# Designing a minibinder against the anti-sigma F factor antagonist

Our target is the anti-sigma F factor antagonist of Bacillota, a protein that helps regulate spore formation. The site is a mostly helical surface, where nonpolar side chains lie beside exposed glycines and basic residues.

Here is the target: MDVIFSVIGSTLITELFGELDHHAAETTRDKIDSAFKNYRTSNMIFDFSGVSFMDSSGIGMILGRYRKLKECGAGMAICACSKTVRSILNMAGVFSIIDYYDTKEEAIDSFKRKEVS

And here is our starting binder, 94 residues long: PPTILEKIKGAVNFMKAALQYVEDEEEREAAEGVLEELEKILEKVEAGGGRVPPEELREVIRRLRGYESRLDIVKRERLEVLIRAMREYIRRNS

Backbone model:
Amino acid sequence: MDVIFSVIGSTLITELFGELDHHAAETTRDKIDSAFKNYRTSNMIFDFSGVSFMDSSGIGMILGRYRKLKECGAGMAICACSKTVRSILNMAGVFSIIDYYDTKEEAIDSFKRKEVS
Amino acid sequence: PPTILEKIKGAVNFMKAALQYVEDEEEREAAEGVLEELEKILEKVEAGGGRVPPEELREVIRRLRGYESRLDIVKRERLEVLIRAMREYIRRNS
């Protein structure tokens, strides 16, 4: 499991690669928390284009980050899921509380719209 | 559109995943209580072929809301999504 961080405006883009199982979820969580703190961003996008599978530990990692962001008034979006990962997250009802976009660009644009409105 | 059975299954899966990040003992006990209630009603809906008496869902809603004050905002938001679905089911089947 690899993770790549980039910043566009006030949004931290977190790109994940591999399978998001229990082991990966623990190590990735710490990296994401450090990056969010270090970059001092206001929003986070999870780009799952490189993620082939996830289990409940991966979902828990996402939800824990969402809770932290909500507590400080920050936003989160998810983008670019494979068919398998999208189904997993949808079946758990994650998209009923976290916005989903087909592409990274659409997710970035969603925060631009929120800033304007 | 997802059935009430599928919506309850989704909430069960959500709570199992959410328990992975809970560290506070009081919140963990509440989240485990929610999961237990959801698994019990899921079993009844499965035994009923996807149907359930509206009064049973009203009682489940009451018990779920009793846990909300001990849950974080994310778990509360998710439960309210399910509660809205349960209310819609009650409305259509009363």
């Amino acid at each position: 499991m690899d993770v790549i961080f980039s910043v566009i405006g006030s949004t931290l883009i977190t790109e994940l690669f591999g399978e998001l199982d229990h082991h990966a979820a623990e190590t990735t969580r710490d990296k994401i928390d450090s990056a969010f703190k270090n970059y001092r961003t206001s929003n986070m996008i999870f780009d799952f284009s490189g993620v082939s599978f996830m289990d409940s530990s991966g979902i828990g990692m996402i939800l824990g980050r969402y809770r932290k962001l909500k507590e400080c008034g920050a936003g989160m979006a998810i983008c670019a899921c494979s068919k398998t990962v999208r189904s997993i997250l949808n079946m758990a009802g994650v998209f009923s509380i976290i916005d989903y976009y087909d592409t990274k660009e659409e997710a970035i644009d969603s925060f631009k719209r929120k800033e304007v409105s | 559109p997802p059935t009430i059975l599928e919506k309850i299954k989704g909430a069960v899966n959500f709570m199992k995943a959410a328990l992975q990040y809970v560290e506070d003992e009081e919140e963990r006990e509440a989240a485990e209580g929610v999961l237990e209630e959801l698994e019990k009603i899921l079993e009844k809906v499965e035994a009923g072929g996807g149907r359930v008496p509206p009064e049973e869902l009203r009682e489940v809603i009451r018990r779920l809301r009793g846990y909300e004050s001990r849950l974080d905002i994310v778990k509360r938001e998710r439960l309210e999504v399910l509660i809205r679905a349960m209310r819609e089911y009650i409305r259509r089947n009363s």

The binder meets the site mainly with helices 1 and 4. Its Phe14 rests against the target's Leu63 and Ile97, Ala17 against Ser56 and Ile59, and Tyr21 against Leu63, Gly64 and Arg67. Its Asp72 and Glu77 form salt bridges to the target's Arg67 and Lys70, respectively.

Every structure and outcome we discuss is a computer prediction, with no laboratory measurement behind it. Each design is made from the best so far, which we call the parent, and compared with it. All mutations are in the binder.

## 1. D72E

We begin with D72E, in the loop before helix 4, and it is expected to reduce affinity sharply. The parent's Asp72 lies against the target's Arg67 in a salt bridge. Glutamate keeps the charge and adds just one methylene, yet no reliable complex emerges. Perhaps the loop depends on aspartate's particular geometry. We keep the parent.

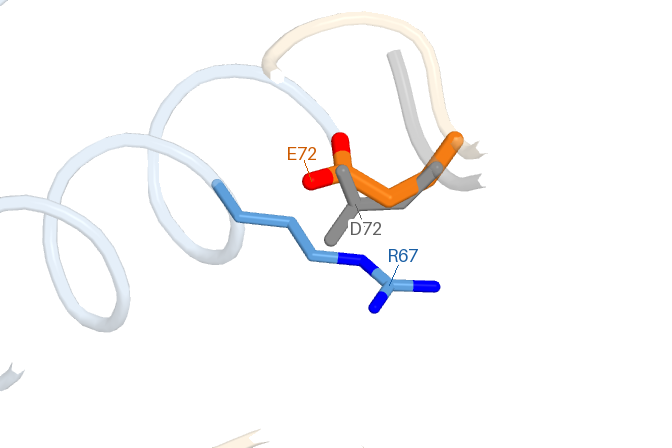
D72E beside the target's Arg67, with the old side chain gray, the new one orange and target residues blue. The close-ups each come from a single predicted structure, whose polar contacts are dashed; the description keeps to bonds found in a majority of the models.

## 2. E77R

E77R reverses a charge on helix 4 and leaves predicted affinity about level. Glu77 pairs with the target's Lys70, whereas arginine puts a like charge near that lysine and hydrogen bonds to the target's Tyr66. Meanwhile, binder Ile73 loses touch with Lys70, and binder Phe14 reaches the target's Ala92. The changes may offset one another, and the parent stays.

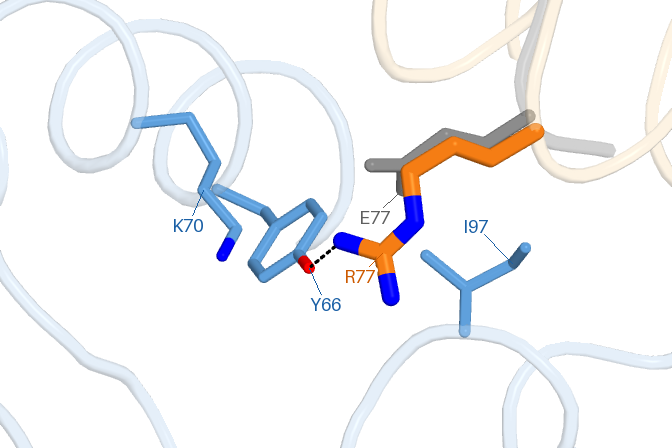
E77R with the target's Tyr66, Lys70 and Ile97.

## 3. V74E

With V74E, also on helix 4, we get a large predicted loss. Val74 nestles against the target's Tyr66 and Arg67, but with glutamate the binder has no dependable placement. An acid near arginine sounds attractive; here, the cost of partly burying it probably dominates. Valine stays.

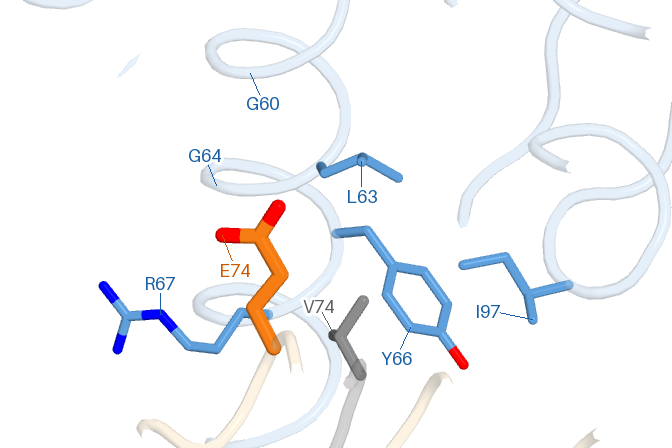
V74E among target residues including Leu63, Tyr66, Arg67 and Ile97.

## 4. F14Y and A18K

F14Y and A18K, together on helix 1, are expected to reduce affinity greatly. In the parent, Phe14 covers the target's Leu63 and Ile97, while Ala18 only grazes Leu63. The new complex is too uncertain to interpret. Either a hydroxyl or a long, charged side chain could disturb this nonpolar patch, and we cannot separate their effects. We drop both.

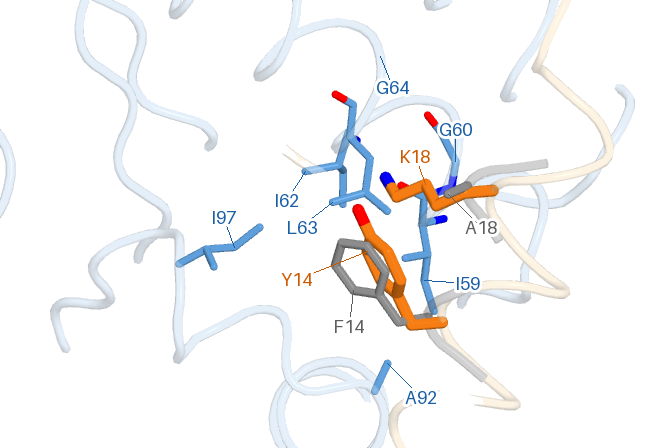
F14Y and A18K laid onto the parent's pose, near the target's Ile59, Leu63 and Ile97.

## 5. R78E

Back on helix 4, R78E brings a predicted loss. Arg78 lies against the target's Gly93, whereas glutamate merely brushes Gly93, Ser96 and Ile97. Binder Glu77 gains a hydrogen bond to the target's Tyr66, apparently too little to compensate. A shorter, acidic side chain seems to cover this surface poorly, so the parent stands.

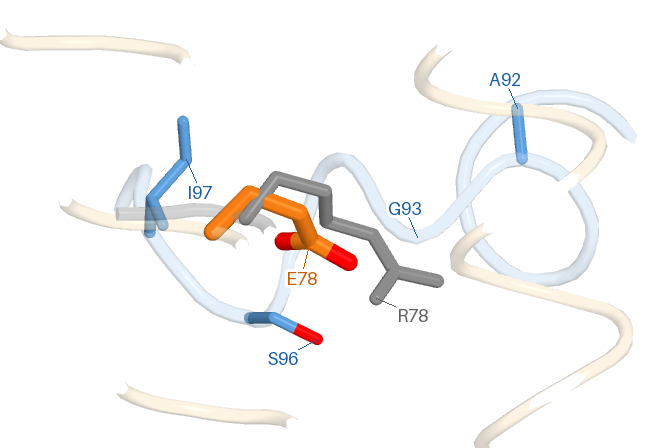
R78E with the target's Ala92, Gly93, Ser96 and Ile97.

## 6. D72P

The loop mutation D72P is expected to reduce affinity steeply. Proline cannot reproduce aspartate's salt bridge to the target's Arg67, and no credible binding arrangement appears. Since glutamate also fared badly, charge alone is an unlikely explanation; both replacements may upset the local geometry. We retain Asp72.

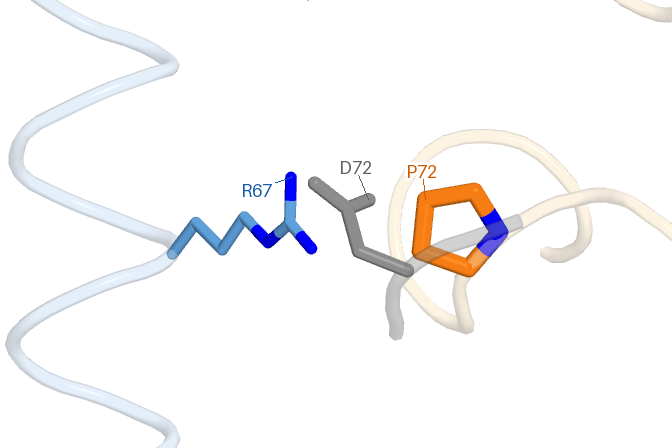
D72P beside the target's Arg67.

## 7. V74R and E77M

Pairing V74R with E77M on helix 4 produces a large predicted loss. Arginine replaces the valine lying against the target's Tyr66 and Arg67, and methionine removes the acid paired with its Lys70. The binder's position becomes uncertain. Because position 77 tolerated arginine, we may suspect the bulk and charge at 74, though neither mutation is isolated. Neither goes forward.

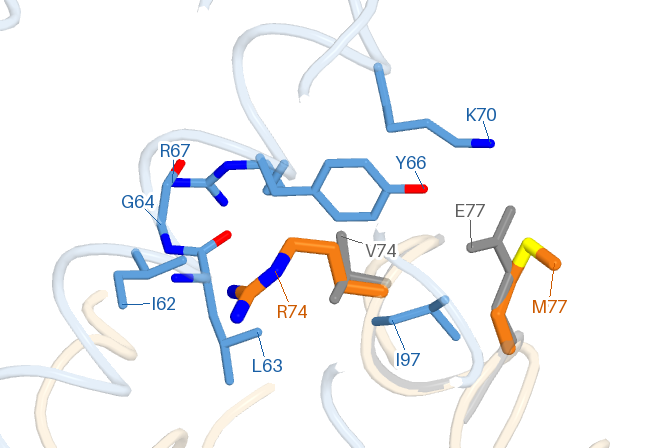
V74R and E77M laid onto the parent's pose, near the target's Tyr66, Arg67 and Lys70.

## 8. Y21R and R78G

Y21R on helix 1, combined with R78G on helix 4, is expected to reduce affinity severely. The parent's Tyr21 spreads across the target's Leu63, Gly64 and Arg67, and its Arg78 covers Gly93. We get no trustworthy complex. Exchanging the ring for a positive charge could hurt, as could stripping away the side chain at 78. The parent is unchanged.

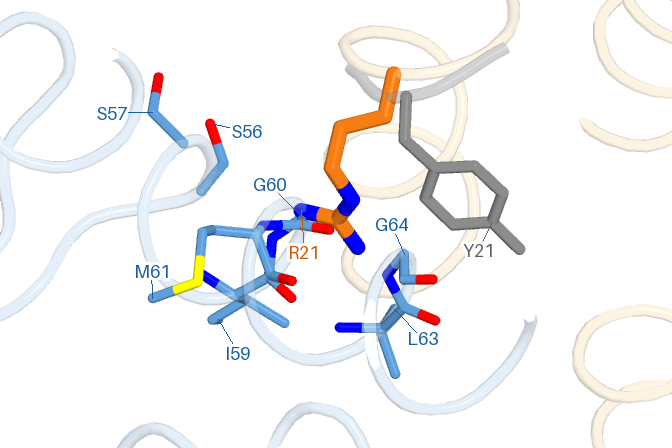
Y21R laid onto the parent's pose, near the target's Gly60, Leu63 and Gly64.

## 9. D72Y and V74F

D72Y and V74F place aromatic rings in the loop and helix 4, for a large predicted loss. They replace the aspartate paired with the target's Arg67 and the valine against its Tyr66 and Arg67. No convincing fit is found. Crowding is plausible, although we cannot assign it to either ring, and we discard both.

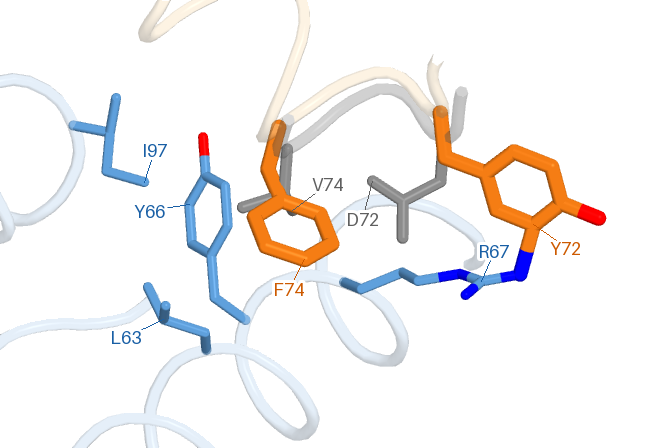
V74F and D72Y with the target's Leu63, Tyr66, Arg67 and Ile97.

## 10. G10Q

G10Q, on helix 1, is expected to enhance affinity greatly. Gly10 hardly reaches the target's Met91 and Ala92. Glutamine lies against Met91 and Gly93 and hydrogen bonds to the backbone of Asn90.

Notice the neighbours, too. Binder Asn13 now hydrogen bonds to the target's Met91 backbone, and binder Arg78 trades its packing on Gly93 for hydrogen bonds to that residue's backbone and to Ser96. Glutamine seems to fill a gap and organize a polar network. This design becomes the parent.

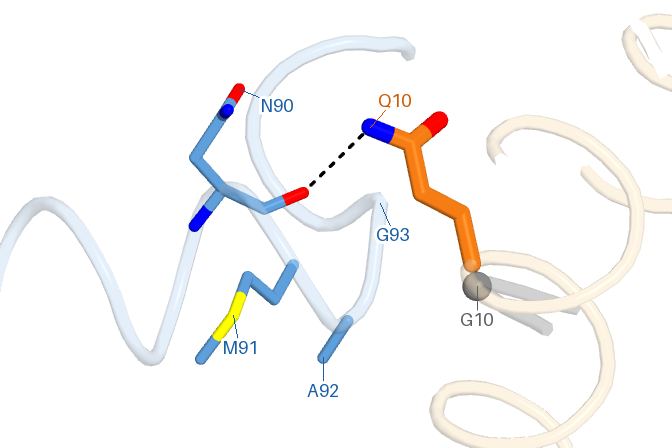
G10Q with the target's Asn90, Met91, Ala92 and Gly93.

## 11. Y67R

For Y67R, on the binder's helix 3, predicted affinity is essentially unchanged. Neither tyrosine nor arginine makes lasting contact with the target, which probably explains the indifference. We leave Tyr67 in the binder.

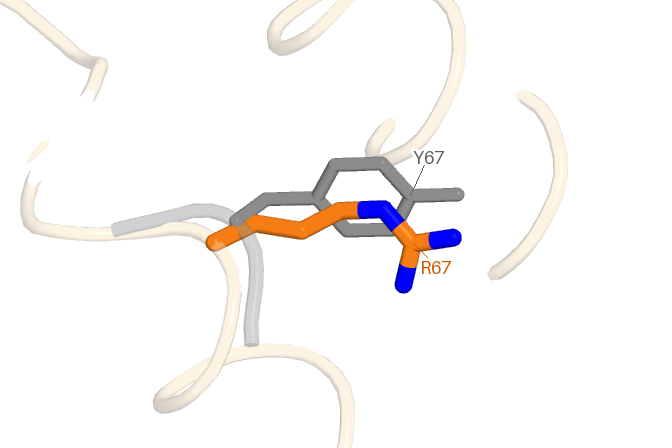
Y67R, with no target residue close enough to be drawn.

## 12. Q10F

Returning to helix 1, Q10F gives a large predicted loss. Phenylalanine still touches the target's Met91, but gives up glutamine's hydrogen bond to Asn90 and its contact with Gly93. Farther along, binder Tyr21 leaves the target's Leu63 and Arg67 for Gly60, suggesting that the helix shifts. Filling the space is apparently not enough, and we keep Gln10.

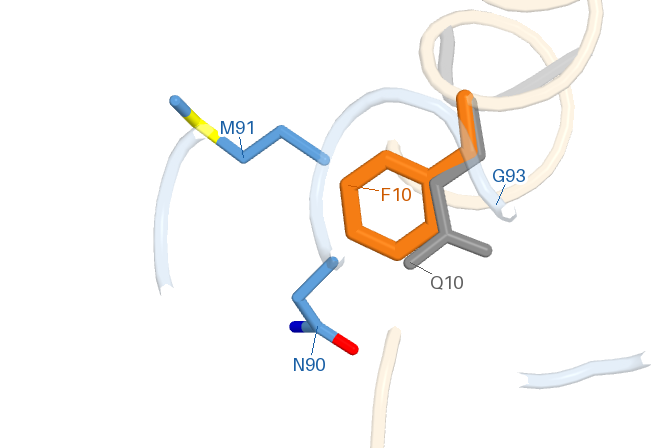
Q10F with the target's Asn90, Met91 and Gly93.

## 13. R78F

On helix 4, R78F yields a predicted gain. Arginine's hydrogen bonds to the target's Gly93 backbone and Ser96 give way to a ring lying across Gly93, Ser96 and Ile97. Binder Glu77 also reaches Ile97, while binder Val81 loses contact with Ser96. Broad nonpolar coverage seems worth more here than those hydrogen bonds, consistent with glutamate's poor showing. We carry Phe78 forward.

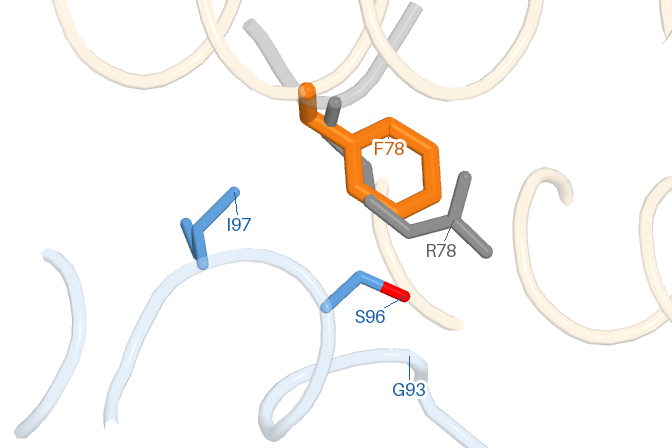
R78F with the target's Gly93, Ser96 and Ile97.

## 14. Q10I and A17N

Q10I and A17N, both on helix 1, are expected to reduce affinity drastically. Isoleucine cannot make glutamine's hydrogen bond to the target's Asn90, and asparagine puts a larger, polar group where alanine meets the target's Ile59. The complex no longer settles into a reliable arrangement. Either mutation could be responsible, and we take neither.

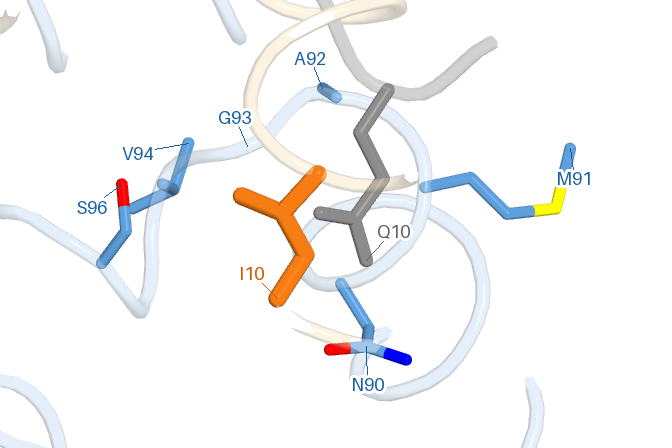
Q10I near the target's Asn90, Met91, Ala92 and Gly93.

## 15. A11G and Q20H

Together, A11G and Q20H on helix 1 are expected to enhance affinity. Position 11 has no steady contact before or after. Gln20 only skims the target's Ser56, Ser57 and Gly60, whereas histidine rests against both serines and hydrogen bonds to Ser56. Binder Lys7 also gains a hydrogen bond to the target's Ser96. Histidine is the more visible explanation, but we cannot divide the credit. Both mutations enter the parent.

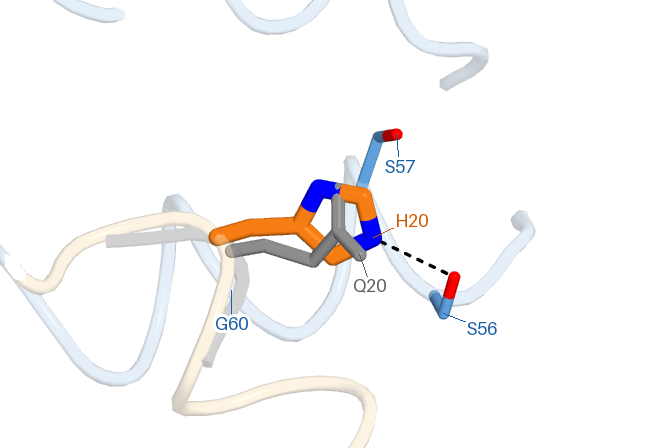
Q20H with the target's Ser56, Ser57 and Gly60.

## 16. H20F

H20F, on helix 1, makes little difference to predicted affinity. Phenylalanine preserves the packing against the target's Ser56 and Ser57 without histidine's hydrogen bond, while binder Phe78 loses contact with the target's Ser96. Ring packing may therefore matter more here than the bond. His20 stays.

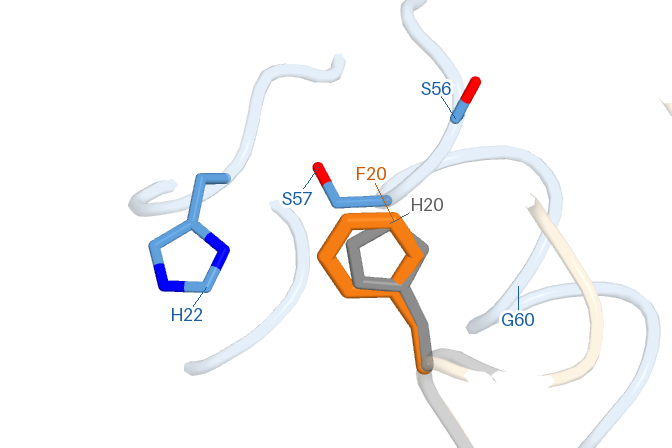
H20F with the target's His22, Ser56, Ser57 and Gly60.

## 17. V74A

With V74A on helix 4, predicted affinity holds roughly steady. Alanine, like valine, touches the target's Tyr66 and Arg67, and binder Glu77 shifts its packing from the target's Ile97 to Tyr66. A small nonpolar side chain seems sufficient, in keeping with the losses in designs with larger or charged residues here. We retain valine.

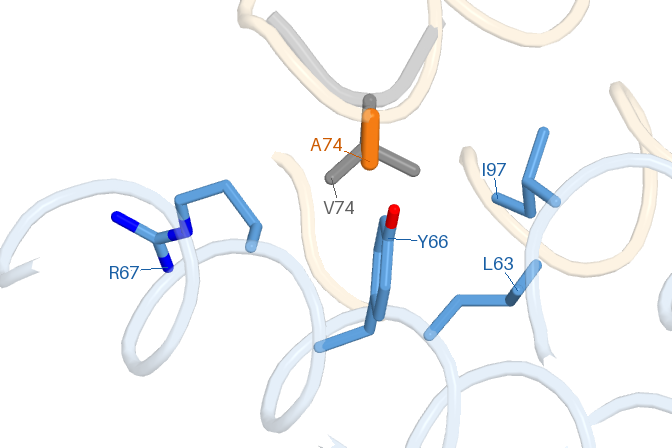
V74A with the target's Leu63, Tyr66, Arg67 and Ile97.

## What this target wants

The best design is design 15, carrying G10Q, A11G, Q20H and R78F. It has a confidently modelled interface and a large predicted gain over the start.

Here is its sequence: PPTILEKIKQGVNFMKAALHYVEDEEEREAAEGVLEELEKILEKVEAGGGRVPPEELREVIRRLRGYESRLDIVKREFLEVLIRAMREYIRRNS

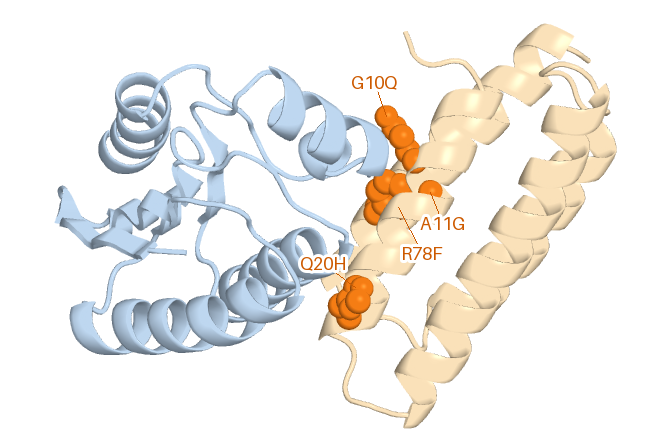
The final complex, with the target pale blue, the binder pale orange and side chains that differ from the start as orange spheres.

On helix 1, the predictions favor glutamine at binder position 10, where it can hydrogen bond to the target's Asn90 backbone, with Asn13 bonding to the backbone next door. Phe14, Ala17 and Tyr21 cover the target's surface around Ile59, Leu63 and Ile97. They look worth preserving, although we only changed them in paired mutations. At position 20, either histidine or phenylalanine suits the target's Ser56 and Ser57.

In the loop and helix 4, the predictions favor aspartate at 72 beside the target's Arg67, a small nonpolar residue at 74 against Tyr66 and Arg67, and phenylalanine at 78 over Gly93 and Ser96. Position 77 accepts either charge, despite its salt bridge to the target's Lys70.

They argue against phenylalanine at 10, glutamate or proline at 72, and an acid at 74 or 78, and, less directly, against bulk at 74. Overall, the predictions reward side chains that fit the local shape and reach the target's exposed backbone, while a complementary charge alone is a poor guide.